# Fitting a minibinder to the loops and strands of an AraC family regulator

The site on this AraC family transcriptional regulator from Bacteroidota posed a mixed chemical problem. Aromatic rings, prolines and aliphatic side chains lay among hydroxyls, carboxylates and backbone groups, so an 84-residue minibinder had to cover greasy surface while accommodating its polar neighbours. All structures and binding changes described here were computed, and none was confirmed by measurement.

Target sequence: MQIYNVDDLFTKNIVTPTPLLKANFNFIVFPTNGNFEQQVGNEIKKVSANQALLVMQGEVTSLLRQSKNVKGYYITFDDKILQQFKDQSYFIKLFTVTPIIQLNSNDSKFLEQVCKLIIQELETPKPDEQIVLYLFQSLLLKLLKSSELKKGSSRQFDIAISFRELVYKHYSEHYSINDYAELLHISSNYLNRCVQNVWNKSAKQFTQQFIILQSQNYLQDFSEPISGIAYHLNFSDPSYFGRLFKKLIGISPQEYRMRLSDIKDN

Starting binder: SDKELREVIDLLFEDPDSDKSKSLRFFFLIYFGQFLSMEKFDELLKALKKGNPEKIFEIVKNNLSEKDIKKQIEAVEEFAESLD

Co-folded model of the target and the binder:
Amino acid sequence: MQIYNVDDLFTKNIVTPTPLLKANFNFIVFPTNGNFEQQVGNEIKKVSANQALLVMQGEVTSLLRQSKNVKGYYITFDDKILQQFKDQSYFIKLFTVTPIIQLNSNDSKFLEQVCKLIIQELETPKPDEQIVLYLFQSLLLKLLKSSELKKGSSRQFDIAISFRELVYKHYSEHYSINDYAELLHISSNYLNRCVQNVWNKSAKQFTQQFIILQSQNYLQDFSEPISGIAYHLNFSDPSYFGRLFKKLIGISPQEYRMRLSDIKDN
Amino acid sequence: SDKELREVIDLLFEDPDSDKSKSLRFFFLIYFGQFLSMEKFDELLKALKKGNPEKIFEIVKNNLSEKDIKKQIEAVEEFAESLD
């Protein structure tokens, strides 16, 4: 991961809007003062102090506007650092977080202090990579907990969260959407309604997107053909798997695997 | 071509304190950085901040295809013209 003071990225007088580009890595913007507007996909997100914006790799994005005195932190990370976590459930949680995470005052102060500690460690003559990793993990956990505590829960929200946890546990077991609905004691139509209302996608889309994120781990095993990974992950059509992977990750599974090979050889 | 890439990099620093040059450096970072690993993106960002044209050239040549370099040069040049 890398961390920057937002003030130091470039001057506050850059021309906006910037071009629409796909991000080739994940990033978090955490303003401590001021505000900005970011296009993420087809939506415009306004982000201010006590909020964090998460943009996942493969999203089309643009900076539309920023206030003159914006301050905060810009954090970049890729799947390499996520794979160092003992609990891979952070992948599904990161993917299902809304782009805007609302923070209470205590959590906002916690995140700011963690950002300062990461920068302090990186500025030492020989930074300890494990210290940086654990600080970043604490930051991600706080963001995930804050995203789950926003607004009062509803029955539809509770069902959507329970469905997410079942997908995490059973994604490799070839469960249908009907199987998940049965475990939740609801109809498939009602499950789709809950997931659509909470995350603006069908239950099938949600499950497939989670599986694509998990497939990045399987692509590290160069002995497994791409088609075999697709079949193992419950895709009947490897070509569809490849297209969905490229849509979400920004590059094909073959290109992704080639980049992993270059990193390991270095 | 290598000459075209060097000319675009030189343009980034023609009037380095101007809002035009600052915007060009940011757009260069975005257009070329989209092909880079996170580590190489960071190296490019630092080279742009320090004003190190040879390091910028090295990062781009070693990490992008000639086809992608040509396409992004055209994008930066088109943006530069829009600022005039």

Initially, binder helix 2 lay along the target's Phe10–Leu21 stretch. Helix 3 covered the target's N-terminal residues, Phe25, Thr76 and Phe77, and helix 5 touched its Val15. Each variant was compared with the template, the best design up to that point.

## p.Phe26Trp + p.Leu83Met

According to the prediction, this pair made the binder no better or worse at holding the target. In helix 2, Trp26 kept the original ring's contacts with target Phe10 and Ile14 but lost Thr18. In helix 5, Met83 let go of target Val15. The larger ring found no additional partners, and the template stayed.

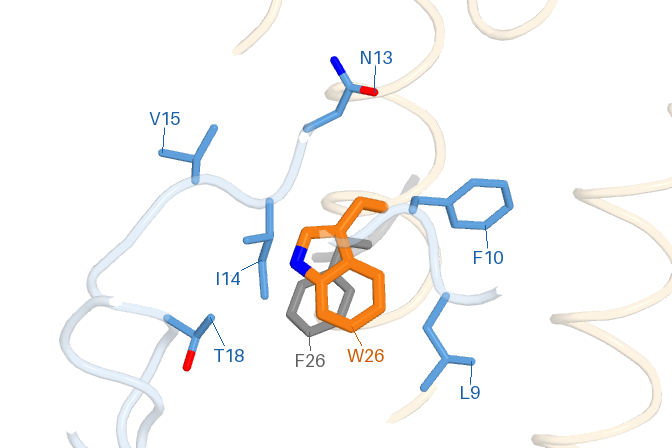
p.Phe26Trp near target Phe10, Ile14 and Thr18, with the old side chain gray, the new one orange and target residues blue. In every panel, a dashed line is a polar contact in that particular model; some don't hold up in repeat predictions, and the text doesn't count them.

## p.Met38Trp

Predicted binding went down with p.Met38Trp. In helix 3, Met38 had nestled against target Met1, Thr76 and Phe77. Tryptophan instead met target Gln2 and Leu122, hydrogen-bonding to the latter's backbone. The rigid indole was probably too bulky for the original spot, and it was discarded.

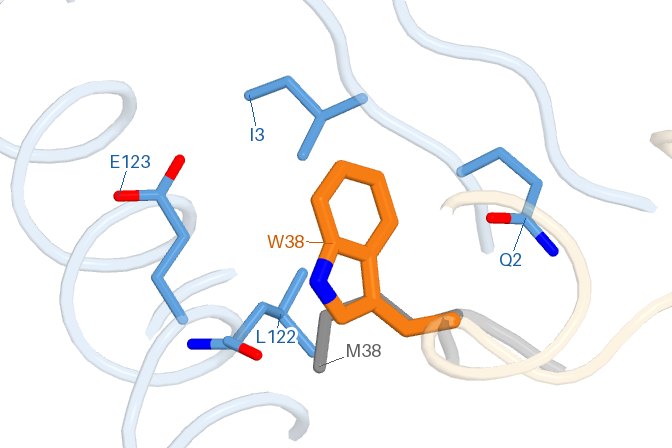
p.Met38Trp near target Gln2 and Leu122, with the old binder laid onto the new pose.

## p.Leu29Tyr + p.Leu36Gln

Once these mutations were in the sequence, predicted affinity was lower. Leu29 in helix 2 had only grazed target Phe10, and Leu36 in the following loop had grazed target Asn24. The variant could not be placed reliably on the target, so contacts offered no explanation. Both leucines were retained.

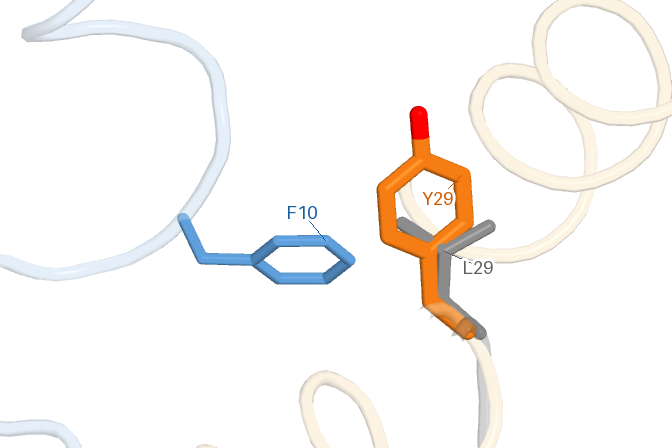
p.Leu29Tyr beside target Phe10, with the variant laid onto the earlier design's pose.

## p.Lys22Phe + p.Phe79Met

Introducing this pair left the computed affinity about the same. Lys22 in helix 2 had brushed target Phe10 and Ile14, and phenylalanine merely brushed Phe10. Met79 in helix 5 lost contact with target Val15, although binder Phe27 picked it up, perhaps compensating. Neither mutation was adopted.

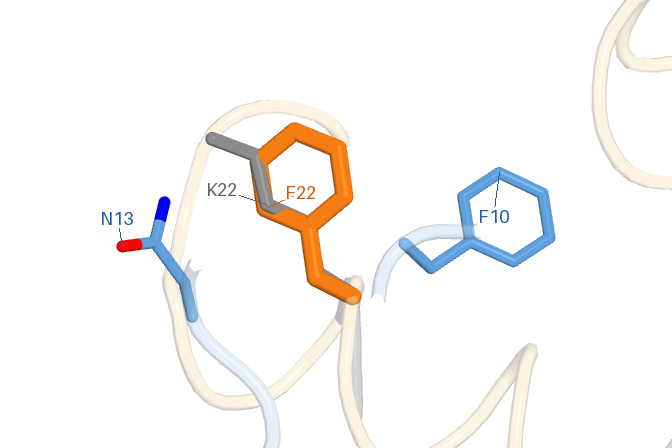
p.Lys22Phe near target Phe10 and Asn13, with the old binder laid onto the new pose.

## p.Asp42His + p.Ser82Lys

These mutations left the modelled hold on the target tighter. Like the aspartate before it, His42 in helix 3 lay against target Gln2 and Tyr4 and hydrogen-bonded to Tyr4. Position 82 in helix 5 had no lasting target contact before or after.

An imidazole may suit a tyrosine neighbour by offering both a flat face and a polar edge. However, the contacts did not explain the gain, and neither mutation was tested alone. Both entered the template.

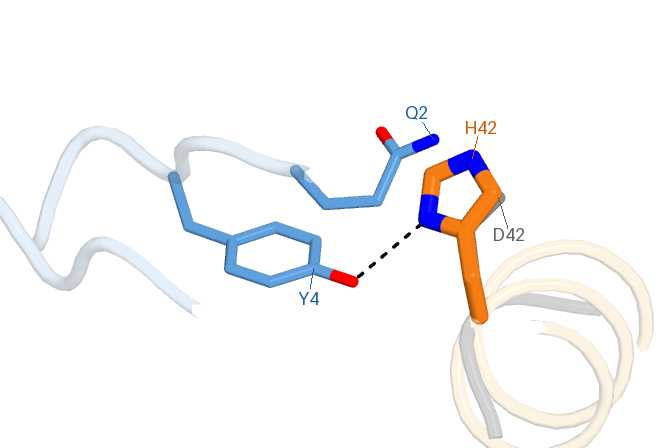
p.Asp42His beside target Gln2 and Tyr4.

## p.Phe26Ile + p.Leu36Arg

The prediction made this variant worse at holding the target. Ile26 kept target Ile14 and reached Asn13, but gave up Phe10 and Thr18. Arg36 lost the loop's backbone hydrogen bond to target Asn24 and came up against target Arg259. Either the lost aromatic packing or repulsion between the arginines could have been responsible, and the pair was dropped.

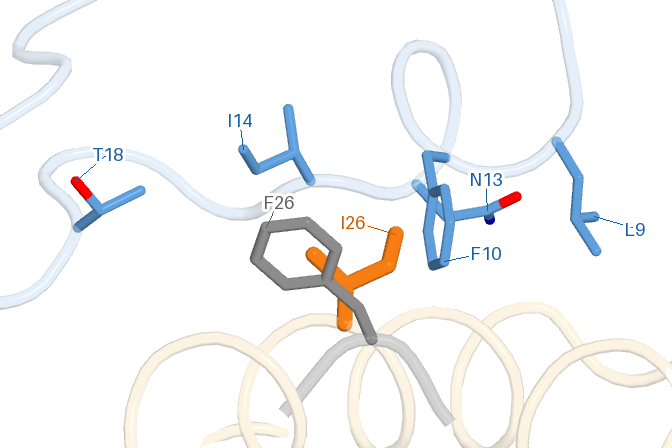
p.Phe26Ile near target Phe10, Asn13, Ile14 and Thr18.

## p.Tyr31Trp + p.Lys49Trp

With these two tryptophans, computed binding went down. Trp31 in helix 2 rested on target Pro19, as tyrosine had. Lys49 in helix 3 had hydrogen-bonded to the backbone of target Asp8 and leaned on Phe10, whereas Trp49 hardly reached Asp8. Losing lysine's long, flexible donor seemed the likelier cost, though it was not isolated. The template stood.

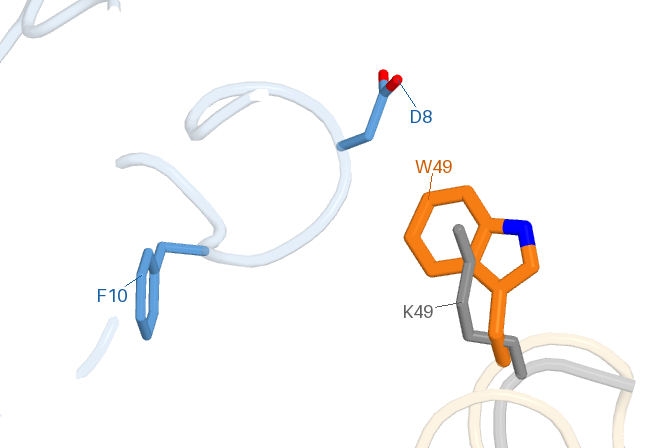
p.Lys49Trp near target Asp8 and Phe10.

## p.Lys71Arg

With p.Lys71Arg in place, expected affinity was essentially unchanged. Neither side chain at this helix 5 position engaged the target consistently, and both were positively charged. Elsewhere, binder Lys49 traded its backbone hydrogen bond for a salt bridge with target Asp8. The mutation was not kept.

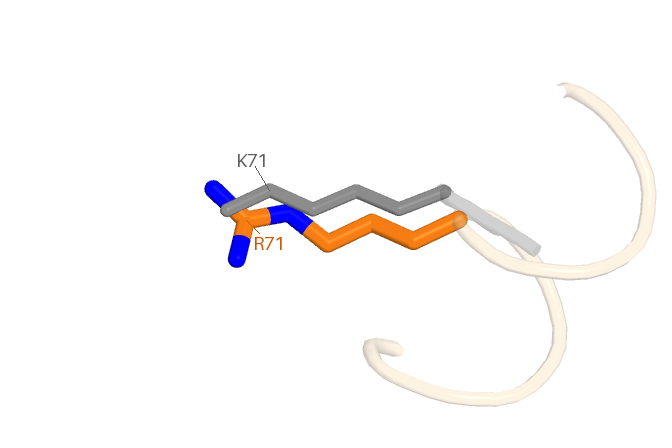
p.Lys71Arg, with no target residue close enough to be drawn.

## p.Phe27His

Introducing p.Phe27His raised the predicted affinity. This helix 2 residue still lay against target Pro19, but now also hydrogen-bonded to the backbone of Val15, and binder Ser23 regained its packing on that valine. Histidine plausibly helped by keeping a flat ring while satisfying a backbone group that phenylalanine could not. It joined the template.

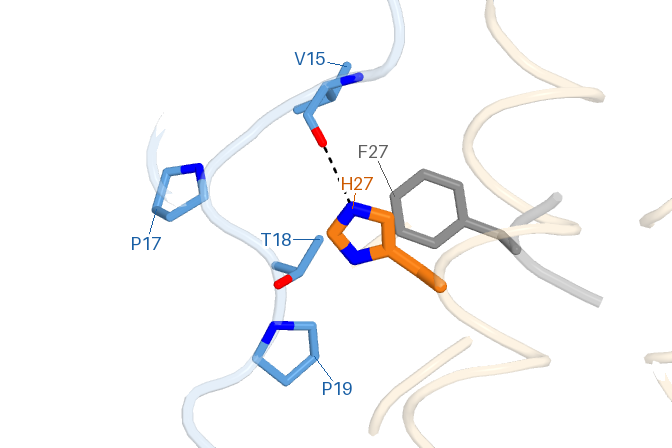
p.Phe27His near target Val15 and Pro19.

## p.Asp19Glu + p.Met38His

This pair tightened the binder's predicted hold. In helix 2, Asp19 had scarcely reached target Asn13, while the longer Glu19 hydrogen-bonded to Thr11. His38 kept methionine's contacts with target Met1, Phe25, Thr76 and Phe77, added Gln2 and Asp78, and hydrogen-bonded to both the side chain and backbone of Thr76.

A compact polar ring appeared to suit this partly aromatic, partly polar spot, although the variant could not apportion the credit. Both mutations were carried forward.

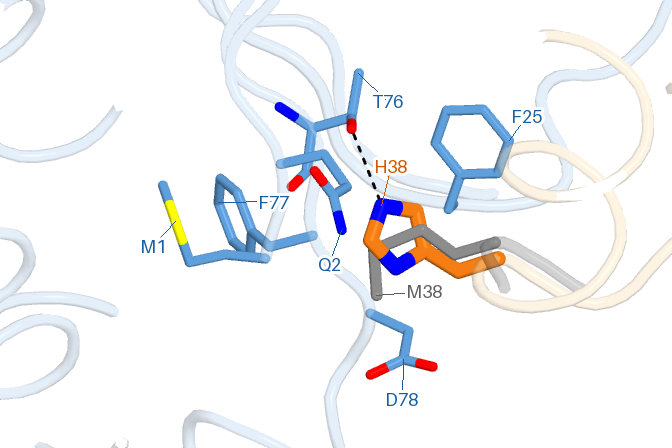
p.Met38His among target Met1, Gln2, Phe25, Thr76, Phe77 and Asp78.

## p.Phe26Tyr + p.His38Val

According to the prediction, these mutations made the binder worse at holding the target. Tyr26 stayed on target Phe10 and Ile14 but lost Thr18. Val38 touched the same target residues as histidine, yet its side chain could not hydrogen-bond to Thr76. Binder Glu19 also switched from target Thr11 to Asn13. With the cause unresolved, the template stayed.

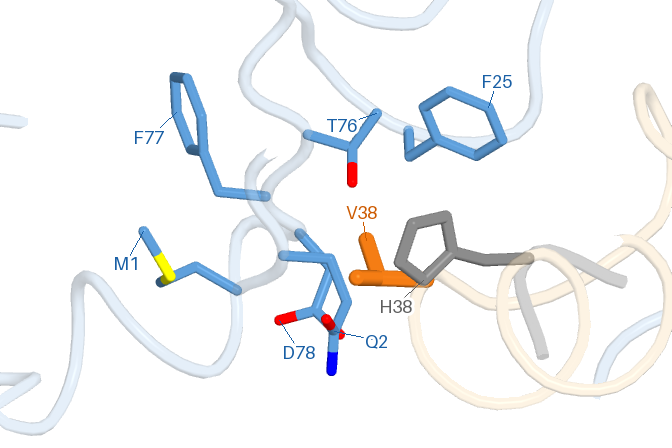
p.His38Val near target Phe25, Thr76 and Phe77.

## p.Ser23Thr + p.Lys71Arg

Modelled binding fell with this pair. Ser23 in helix 2 had hydrogen-bonded to the backbone at target Asn13 and Val15 and packed against Val15. Thr23 engaged only Asn13, and Arg71 again made no lasting contact. Because p.Lys71Arg alone had been neutral on an earlier template, threonine was the likelier cause, perhaps because its extra methyl crowded the loop. Neither was retained.

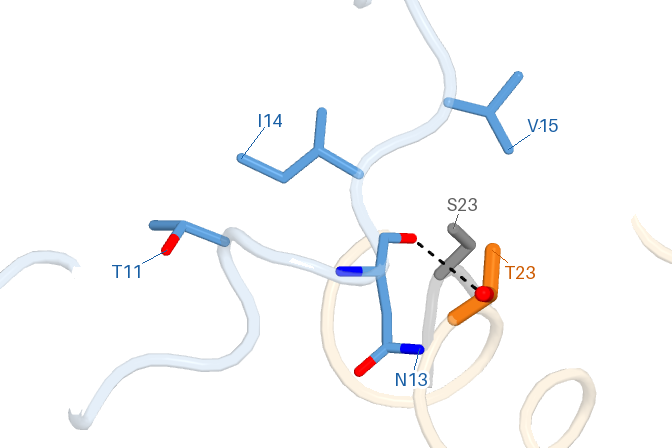
p.Ser23Thr near target Asn13 and Val15.

## p.His38Val

Once p.His38Val alone was in the sequence, predicted affinity was lower. Valine again preserved the packing partners while losing the hydrogen bonds to target Thr76. This mutation could therefore hurt without p.Phe26Tyr, and the result suggested that covering this spot mattered less than also satisfying its polar groups. His38 remained.

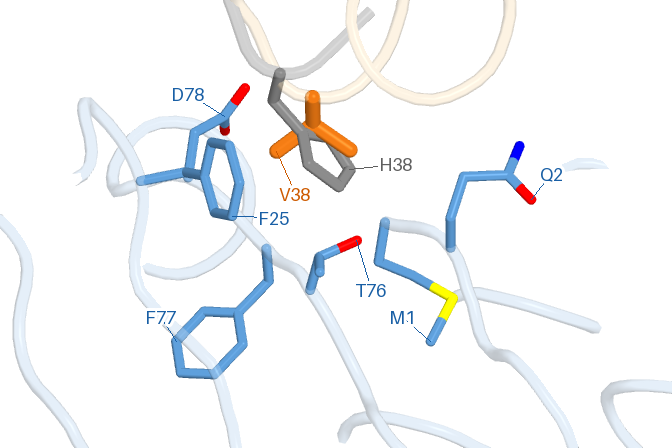
p.His38Val among target Met1, Gln2, Phe25, Thr76, Phe77 and Asp78.

## p.Lys22Asn

Introducing p.Lys22Asn kept the computed affinity roughly level. Lys22 had come to lie against target Phe10 and Thr11, and the shorter asparagine retained only Phe10. Binder Glu19 lost its hydrogen bond to Thr11, while binder Phe26 gained contact there. Position 22 appeared tolerant, and the template was unchanged.

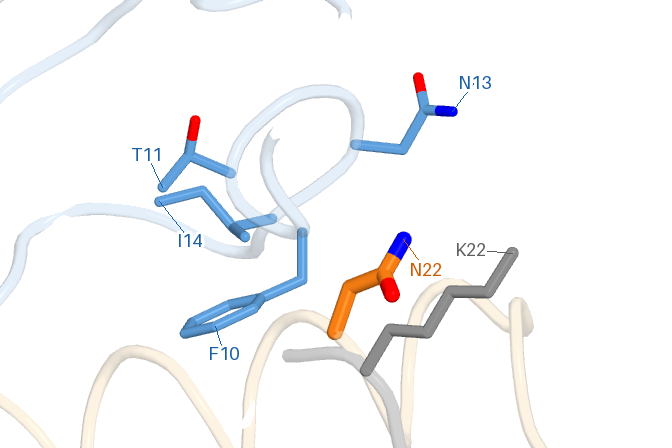
p.Lys22Asn beside target Phe10 and Thr11.

## p.Phe26Leu + p.His27Met

These mutations left the predicted hold about as it was. Leu26 kept target Phe10 and Ile14 but lost Thr18. Met27 exchanged histidine's hydrogen bond to the target Val15 backbone for packing on Pro19. Evidently neither an aromatic ring at 26 nor that hydrogen bond was indispensable in this combination, perhaps because nonpolar packing compensated. The pair was not adopted.

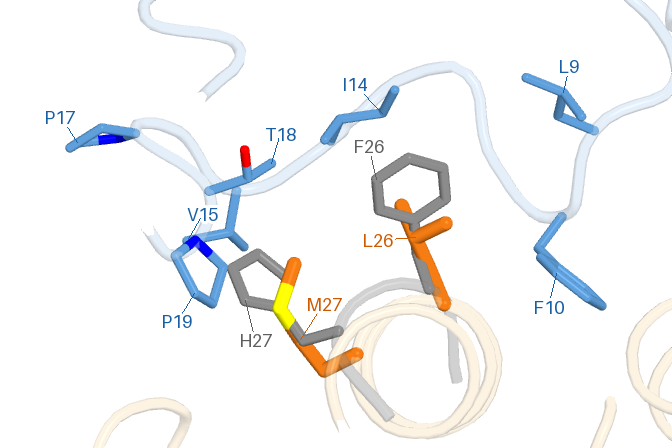
p.Phe26Leu + p.His27Met near target Phe10, Ile14, Val15 and Pro19.

## The resulting design

The best design carried p.Asp19Glu + p.Phe27His + p.Met38His + p.Asp42His + p.Ser82Lys. It was predicted to bind far better than the starting binder, with a confidently modelled interface.

Final binder: SDKELREVIDLLFEDPDSEKSKSLRFHFLIYFGQFLSHEKFHELLKALKKGNPEKIFEIVKNNLSEKDIKKQIEAVEEFAEKLD

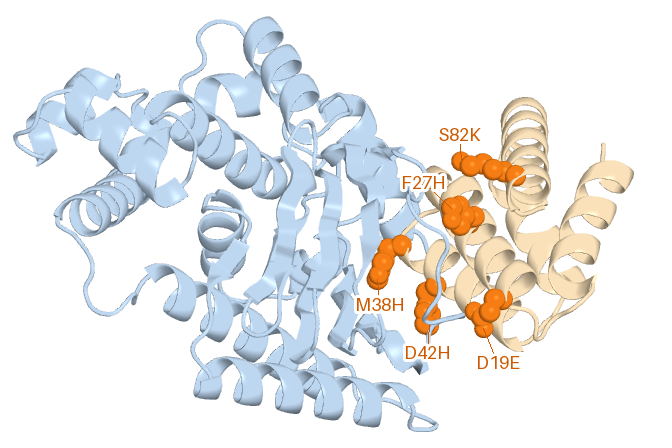
The whole final complex, with the target pale blue, the binder pale orange and the side chains that differ from the start as orange spheres.

## What this target asks of a binder

The predictions favored nonpolar packing combined with compact hydrogen-bonding side chains. The best-supported choices were histidine at binder position 38, facing target Thr76, and histidine over phenylalanine at 27, facing the target Val15 backbone. His42 at target Tyr4 and Glu19 at target Thr11 belonged to favorable pairs, but their individual value remained uncertain, as did that of Lys82.

The models also favored keeping a small hydroxyl at binder position 23 and lysine at 49, both reaching target backbone. Position 26 suited a hydrophobic side chain spanning target Phe10 and Ile14, and nothing tried there improved on phenylalanine. Binder Phe41, Leu45 and Leu48 supplied further packing on target Phe25, Tyr4 and Phe10, respectively, though they were never varied.

The clearest things to avoid were bulky tryptophan or small, nonpolar valine at binder position 38. Paired mutations also cautioned against threonine at 23, tryptophan at 49 and a positive charge at 36 near target Arg259. No variant that added a larger aromatic ring improved predicted binding.